Q: How does a binder grip a site made entirely of loops, where greasy methionines and prolines lie among polar side chains and backbone groups? That is the problem posed by the RutC family protein UK114 from Neoptera.

The target sequence is: MTAHWQTTVHFRSGDHQHRQHALRRQQPGLEEQTAARTSTDMSKIIKKIIKTPLAAAPVAPYNQAVVAGNTVYCSGMLGVNKDTMQLVPGGTVAQAREAFINLRHVLEASGSSFEKVVKMTVLLQNLDDFKDVNEVYKEFFKQPYPARTAYQVARLPMNAAIEMEAVALVGEVQIVE

The starting minibinder, 77 residues long, is: EFTPEQKERILKAAAVMYIGFDPDDPENFGDFSPEEREQYREIIAGPASAESAAAYLALSPDVQDRLEAIYERDYLQ

In silico complex, binder last:
Amino acid sequence: MTAHWQTTVHFRSGDHQHRQHALRRQQPGLEEQTAARTSTDMSKIIKKIIKTPLAAAPVAPYNQAVVAGNTVYCSGMLGVNKDTMQLVPGGTVAQAREAFINLRHVLEASGSSFEKVVKMTVLLQNLDDFKDVNEVYKEFFKQPYPARTAYQVARLPMNAAIEMEAVALVGEVQIVE
Amino acid sequence: EFTPEQKERILKAAAVMYIGFDPDDPENFGDFSPEEREQYREIIAGPASAESAAAYLALSPDVQDRLEAIYERDYLQ
Repeated sequence: MTAHWQTTVHFRSGDHQHRQHALRRQQPGLEEQTAARTSTDMSKIIKKIIKTPLAAAPVAPYNQAVVAGNTVYCSGMLGVNKDTMQLVPGGTVAQAREAFINLRHVLEASGSSFEKVVKMTVLLQNLDDFKDVNEVYKEFFKQPYPARTAYQVARLPMNAAIEMEAVALVGEVQIVE
Repeated sequence: EFTPEQKERILKAAAVMYIGFDPDDPENFGDFSPEEREQYREIIAGPASAESAAAYLALSPDVQDRLEAIYERDYLQ
């Protein structure tokens, strides 16, 4: 649904006046409209820009996520409330929970979910918070867990306590152990 | 709920605090008074919170405009 929306605002890849359909043209309106709006060319790789109002909006040069093929690359999420655009009160644990809520919305807008995440990166202002962050983490992730890197950084944007990013899959996923 | 105008102001405040410009940089802050620079330094010293956003929005409109101009220059590049 979200991909349906924003990538086609004033999108111009031939949407205007599709080369006169003097030829035979299929007229199943929904299929034609969808195809025209996606500008799908089988010889080109698709890069889909993800934007959702359900997560904190970007305030620097980035998008919330980008889909390439069957893989979603999410930007780093902060514990920012989407309406106030400020860090939530309550320190690392509260910010972690809000960051996961932002990430959930971005994953869903991308056609993904927490169960489809293959890699997490968790950046902490203070690694001493790692145990508490792991308890929040387990509220959103169940086994089997994604791969993960976590480490302490010198400073995060907005002087946040935590930032996290995900790489995930789009589509049906079969787990093999 | 916030109006469109309130949301725009909130987003601009968040963008300025996201980057955290150096208030001692004369290229960006040469036309700010020492008091204006100190106000900004205090706003960006801690986590970007509702309190720091309120402090940012309480700056004079002229100060906010000058801070937004720095952001728009960096954001557009």

A: It has to cover nonpolar surface while leaving polar groups with hydrogen-bond partners. All structures and binding changes here come from a model that evaluates predicted interfaces, not from measurement. Each variant is built on and compared with the reference, the best design so far.

Q: What comes of swapping the binder's F to I at position 2 and I to N at position 10?

A: Predicted binding is greatly improved, and this variant becomes the reference. Binder position 2 still rests against target D83. In helix 1, N10 keeps the packing on target T84 and M85 and adds a hydrogen bond to the D83 backbone, which an isoleucine side chain cannot make. Binder I19 also gains contact with target P157. This variant alone cannot separate the two swaps.

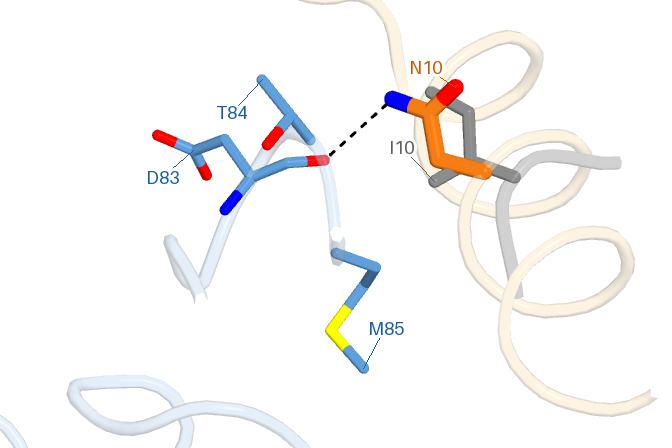
I to N at position 10 beside target D83, T84 and M85, with the old side chain gray, the new one orange and target residues blue. Here and below, any dashes link polar atoms that lie close in one sampled model; the description keeps to bonds found in a majority of the models.

Q: What about P to K at position 47?

A: The predicted effect is strongly negative. This loop proline only grazes target L87, M158 and N159, so it may matter by shaping the binder's loop. That is uncertain, because the variant cannot be placed reliably.

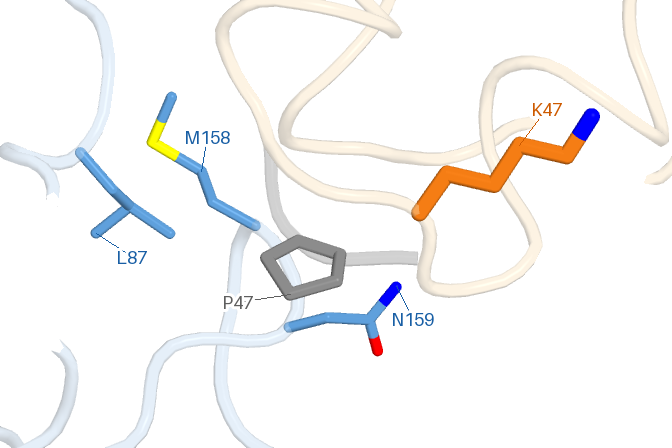
P to K at position 47, overlaid on the reference pose near target L87, M158 and N159.

Q: And K to I at position 7 with N to S at position 10?

A: The pair is predicted to weaken binding sharply. Binder position 7 loses its faint contact with target K82 and D83. S10 lacks the bond to the target's D83 backbone and only skims T84 and M85, perhaps because serine is too short. Binder I19 also loses its hold on target R155 and P157.

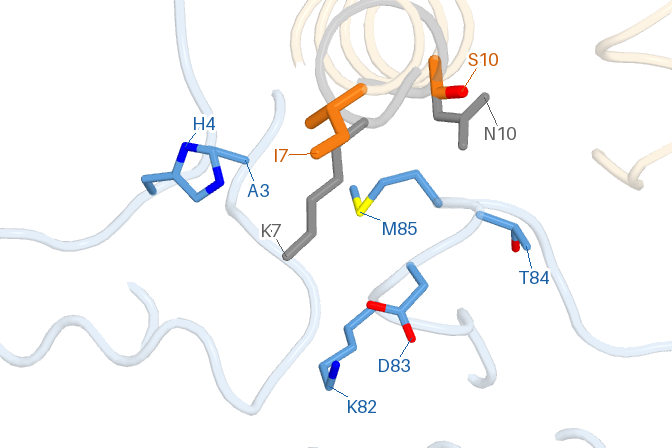
N to S at position 10 and K to I at position 7, with target residues including K82, D83, T84 and M85.

Q: How does N to M at position 10 fare with Y to F at position 75?

A: Predicted binding is reduced. Binder F75 sits more closely against target P61 than the tyrosine does, but M10 keeps only target T84, losing M85 and the D83 bond. The losses plausibly outweigh the gain.

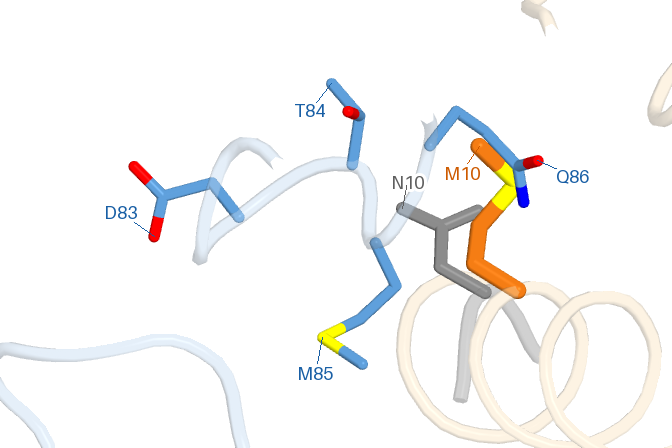
N to M at position 10, with target D83 through Q86.

Q: What happens with Y to R at position 18 and A to L at position 53?

A: The calculation disfavors them. Binder Y18 spans target V59, A60, P157 and M158, whereas R18 reaches only the last two. A flexible, charged chain probably covers this nonpolar patch less well than a ring. Binder position 53 meets target Q86 either way, though that swap may also contribute.

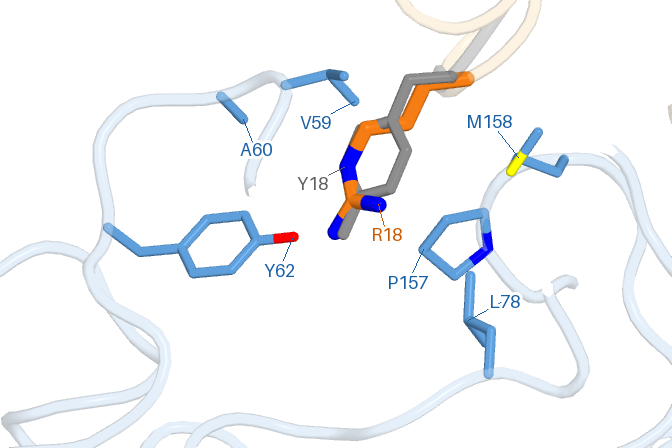
Y to R at position 18, with target residues including V59, A60, P157 and M158.

Q: And L to K at position 11 with S to T at position 52?

A: Predicted binding is essentially unchanged, so neither is kept. Binder position 11 trades target V59 and M85 for A57, while position 52 stays at the fringe of target Q86.

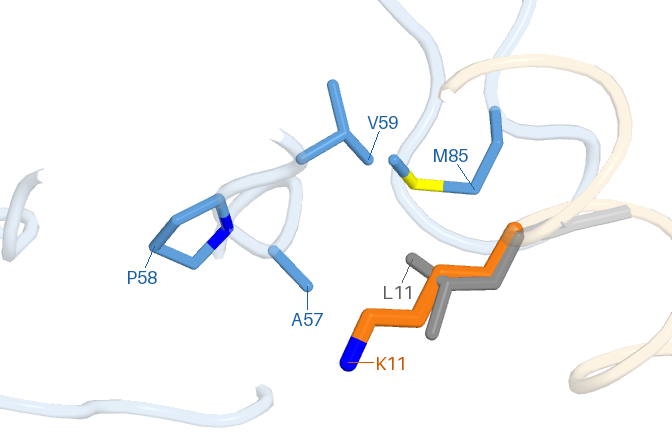
L to K at position 11, near target A57, P58, V59 and M85.

Q: What about N to H at position 10 and A to H at position 45?

A: They are predicted to diminish binding greatly. Binder position 45 keeps its backbone hydrogen bond to target N159, but H10 touches only target T84. Although histidine can form hydrogen bonds, its ring may not fit where the amide does.

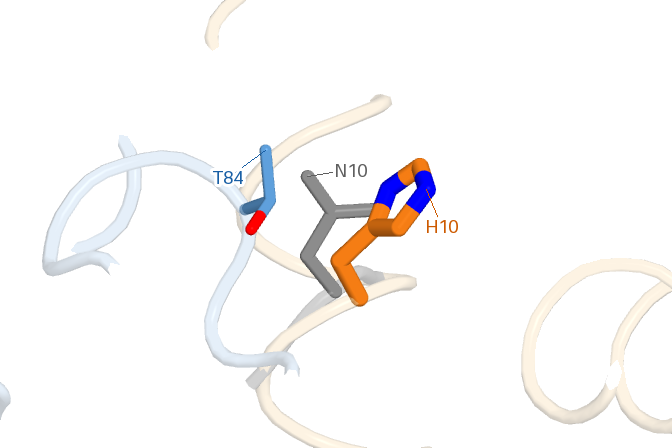
N to H at position 10 beside target T84, with the reference binder overlaid on the new pose.

Q: What does A to M at position 14 do?

A: It is strongly disfavored by the calculation, and no dependable pose emerges. Binder A14 lies against target M85, so a longer side chain may simply have no room.

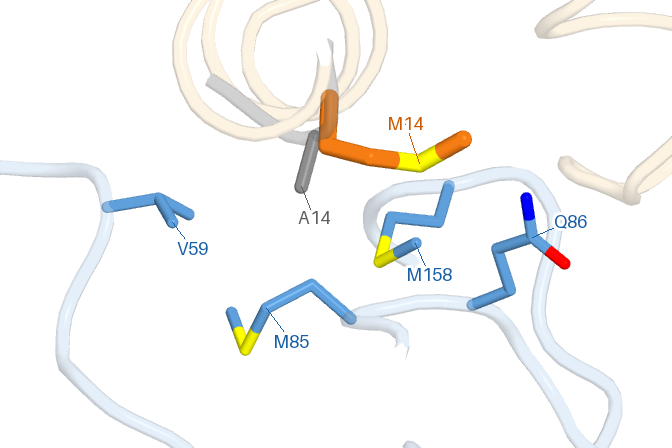
A to M at position 14, among target V59, M85, Q86 and M158.

Q: And Y to L at position 18?

A: This swap is predicted to weaken binding. Binder L18 retains target V59 and M158, including the backbone bond to M158, but gives up A60 and P157. Nonpolar character alone seems insufficient without the ring's reach.

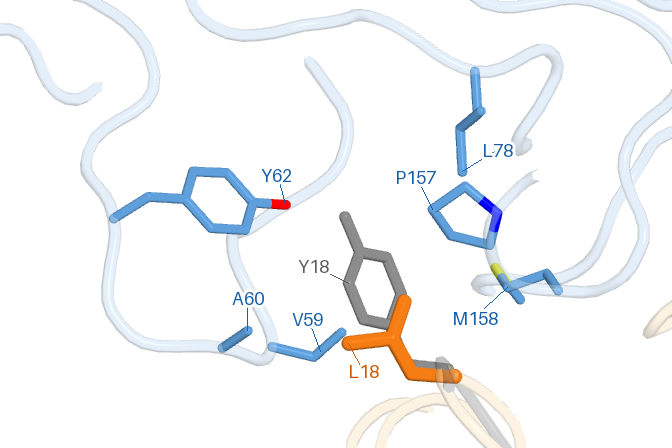
Y to L at position 18, with target residues including V59, A60, P157 and M158.

Q: How about N to I at position 10 with Y to A at position 18?

A: Predicted binding is greatly reduced. The binder loses both the amide that bonds to target D83 and the ring that bridges target V59 and P157. Either loss could matter, and the pose is too uncertain to describe new contacts.

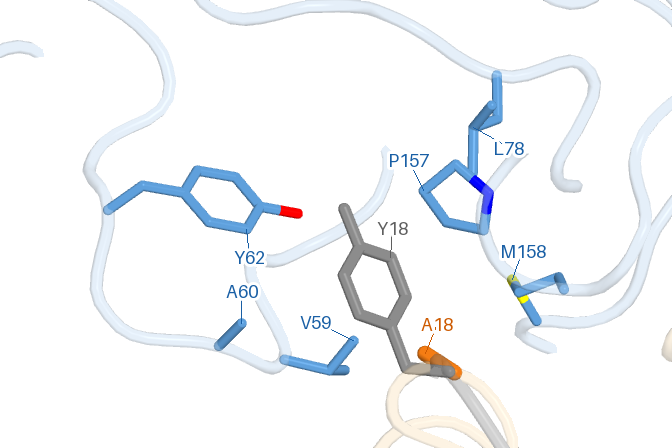
Y to A at position 18, overlaid on the reference pose near target V59, A60, P157 and M158.

Q: What follows from Y to I at position 71?

A: The predicted effect is about neutral, and the reference stays. In helix 4, binder Y71 leans on target V59 and hydrogen-bonds to its backbone, while I71 makes no lasting contact. The tyrosine's interactions therefore appear dispensable here.

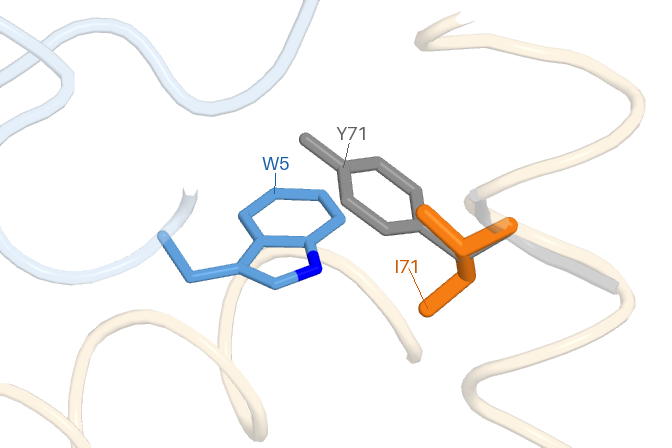
Y to I at position 71 with target W5, the reference binder overlaid on the new pose.

Q: And S to N at position 49?

A: It is predicted to strengthen binding and joins the reference. Both versions of this binder loop residue only brush target Q86 and L87, so local contacts do not explain the gain. Elsewhere, binder Y75 picks up packing against target A60.

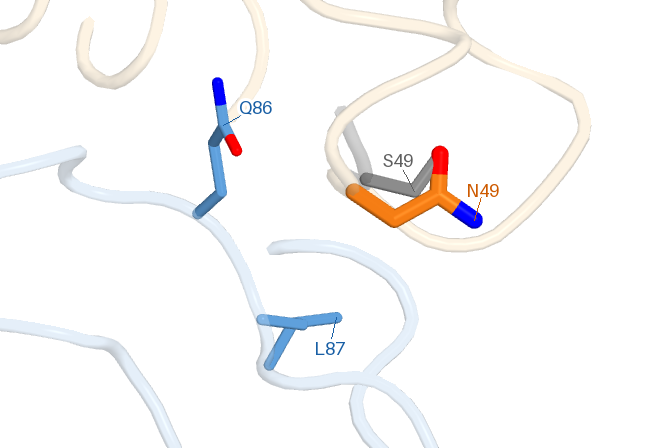
S to N at position 49, beside target Q86 and L87.

Q: What if L to K at position 11 comes with A to T at position 53?

A: The calculation favors this pair, and both carry forward. Binder position 11 shifts from target M85 to A57, and position 53, in helix 3, remains against target Q86. The earlier neutral variant with K11 hints at a role for threonine, which might suit a polar neighbor, but the reference differs and neither swap is isolated.

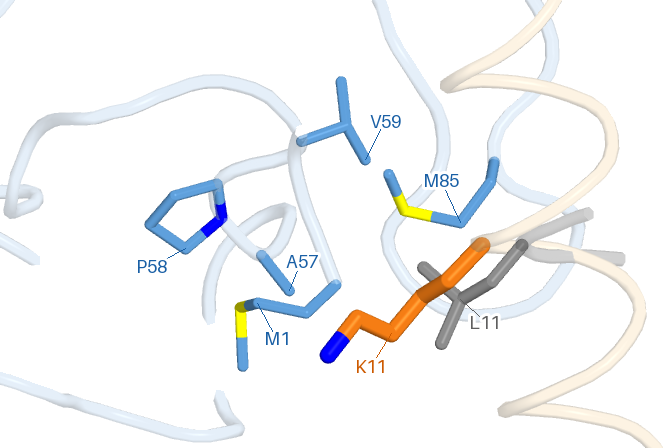
L to K at position 11, with target residues including A57, V59 and M85.

Q: What about K to I at position 11, A to Y at position 48 and Y to K at position 75?

A: Together they are predicted to diminish binding. Binder I11 adds target M85, and Y48 adds target M85 and Q86 while keeping its backbone bonds. However, binder K75 loses a light contact with target V59 and P61, and binder K7 loses its salt bridge to target D83. Extra packing apparently does not compensate, though no single swap can be blamed.

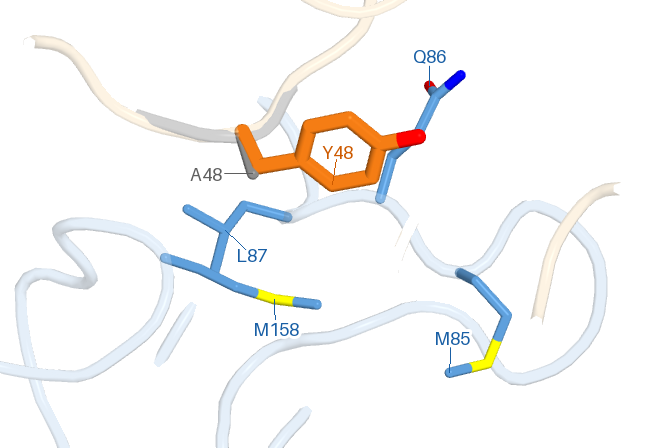
A to Y at position 48, among target M85, Q86, L87 and M158.

Q: And N to I at position 10 by itself?

A: Predicted binding is sharply reduced. Binder I10 loses the bond to the target's D83 backbone and hardly reaches T84 and M85, while binder K7 and K11 lose their grip too. This isolates position 10 and suggests that its amide helps seat helix 1.

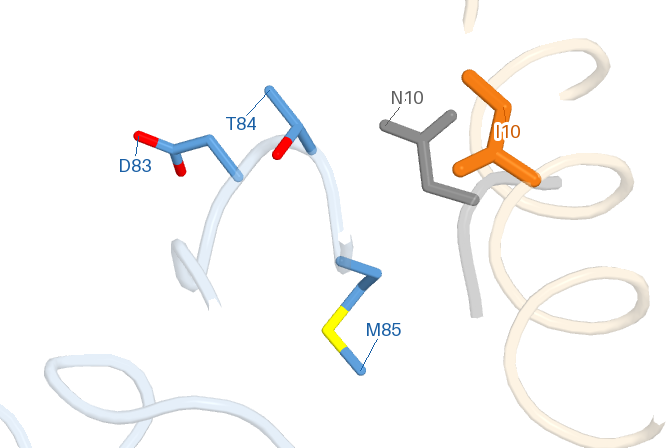
N to I at position 10, beside target D83, T84 and M85.

Q: How does N to M at position 49 do with Y to Q at position 75?

A: The predicted effect is large and negative. Neither position has much direct contact before or after, but the binder shifts. Its Y18 gains target Y62 and L78 yet loses the backbone bond to M158, and its I19 lets go of target R155 and P157. That rearrangement may explain the cost.

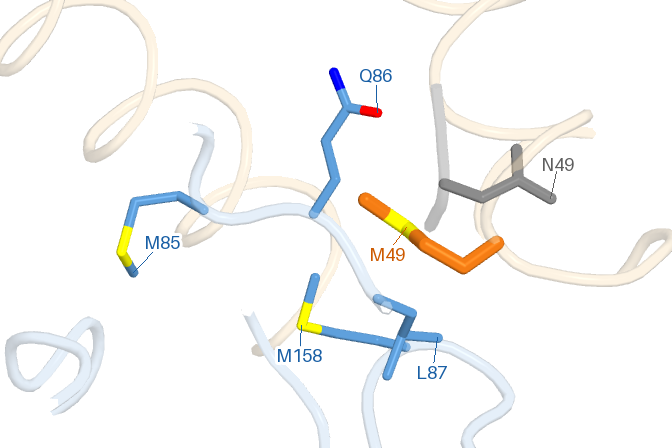
N to M at position 49, near target M85, Q86, L87 and M158.

Q: What about I to F at position 2?

A: Predicted binding is about the same, so the reference stands. Binder F2 touches target T84 as well as D83, with no evident benefit.

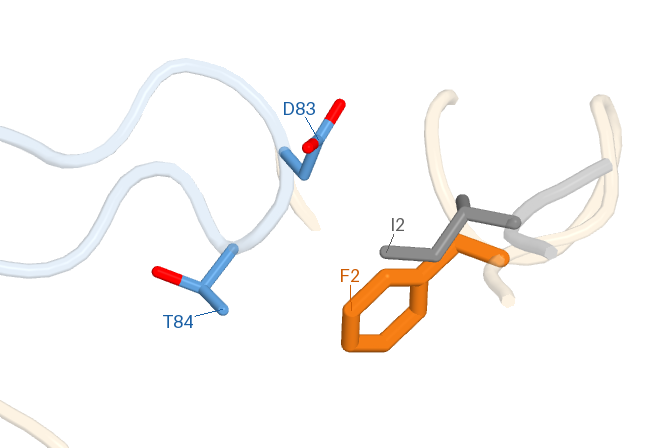
I to F at position 2, beside target D83 and T84.

Q: And I to F at position 2 with A to G at position 15 and Y to W at position 71?

A: This combination is predicted to boost binding and becomes the reference. Binder F2 again adds target T84. Binder G15 largely gives up target V59, while W71 presses against V59 and bonds to its backbone, where the reference's Y71 only grazes it. Removing a methyl group may make room for the indole. Since F2 alone is neutral, the other swaps probably matter, but their shares are unknown.

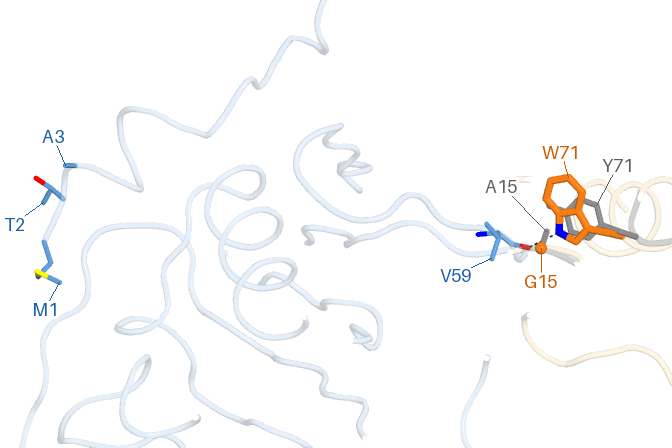
Y to W at position 71 and A to G at position 15, with target M1, T2, A3 and V59.

Q: Which design comes out best overall?

A: That variant does, with predicted binding greatly improved over the start and a confidently modelled interface. It carries N10, K11, G15, N49, T53 and W71, with position 2 back at its original F.

Its sequence is: EFTPEQKERNKKAAGVMYIGFDPDDPENFGDFSPEEREQYREIIAGPANAESTAAYLALSPDVQDRLEAIWERDYLQ

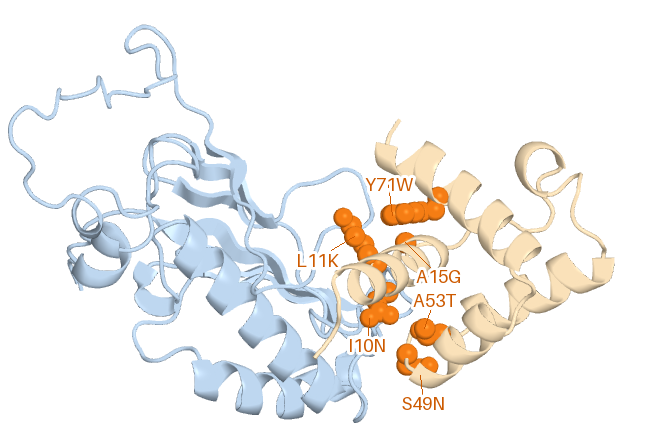
The final complex, with the target pale blue, the binder pale orange and side chains that differ from the start as orange spheres.

Q: So what does this target want from a binder?

A: The predictions favor hydrogen bonds to its loop backbones, with fitted packing alongside. The clearest preferences are asparagine at binder position 10, bonding to target D83, a broad aromatic ring at position 18, covering target V59, A60, P157 and M158, and a small side chain at position 14, against target M85. In the model, binder K7 adds a salt bridge to target D83, while backbone hydrogen bonds link binder I19, I44, G46 and A48 to the target's R155, N159, L87 and M158.

The calculation also favors keeping binder P47 and using N49, while K11 with T53, and G15 with W71, are supported only in combination. It disfavors replacing N10, putting a long side chain at position 14 or removing the ring at position 18, and added packing tends not to pay when existing polar contacts are lost.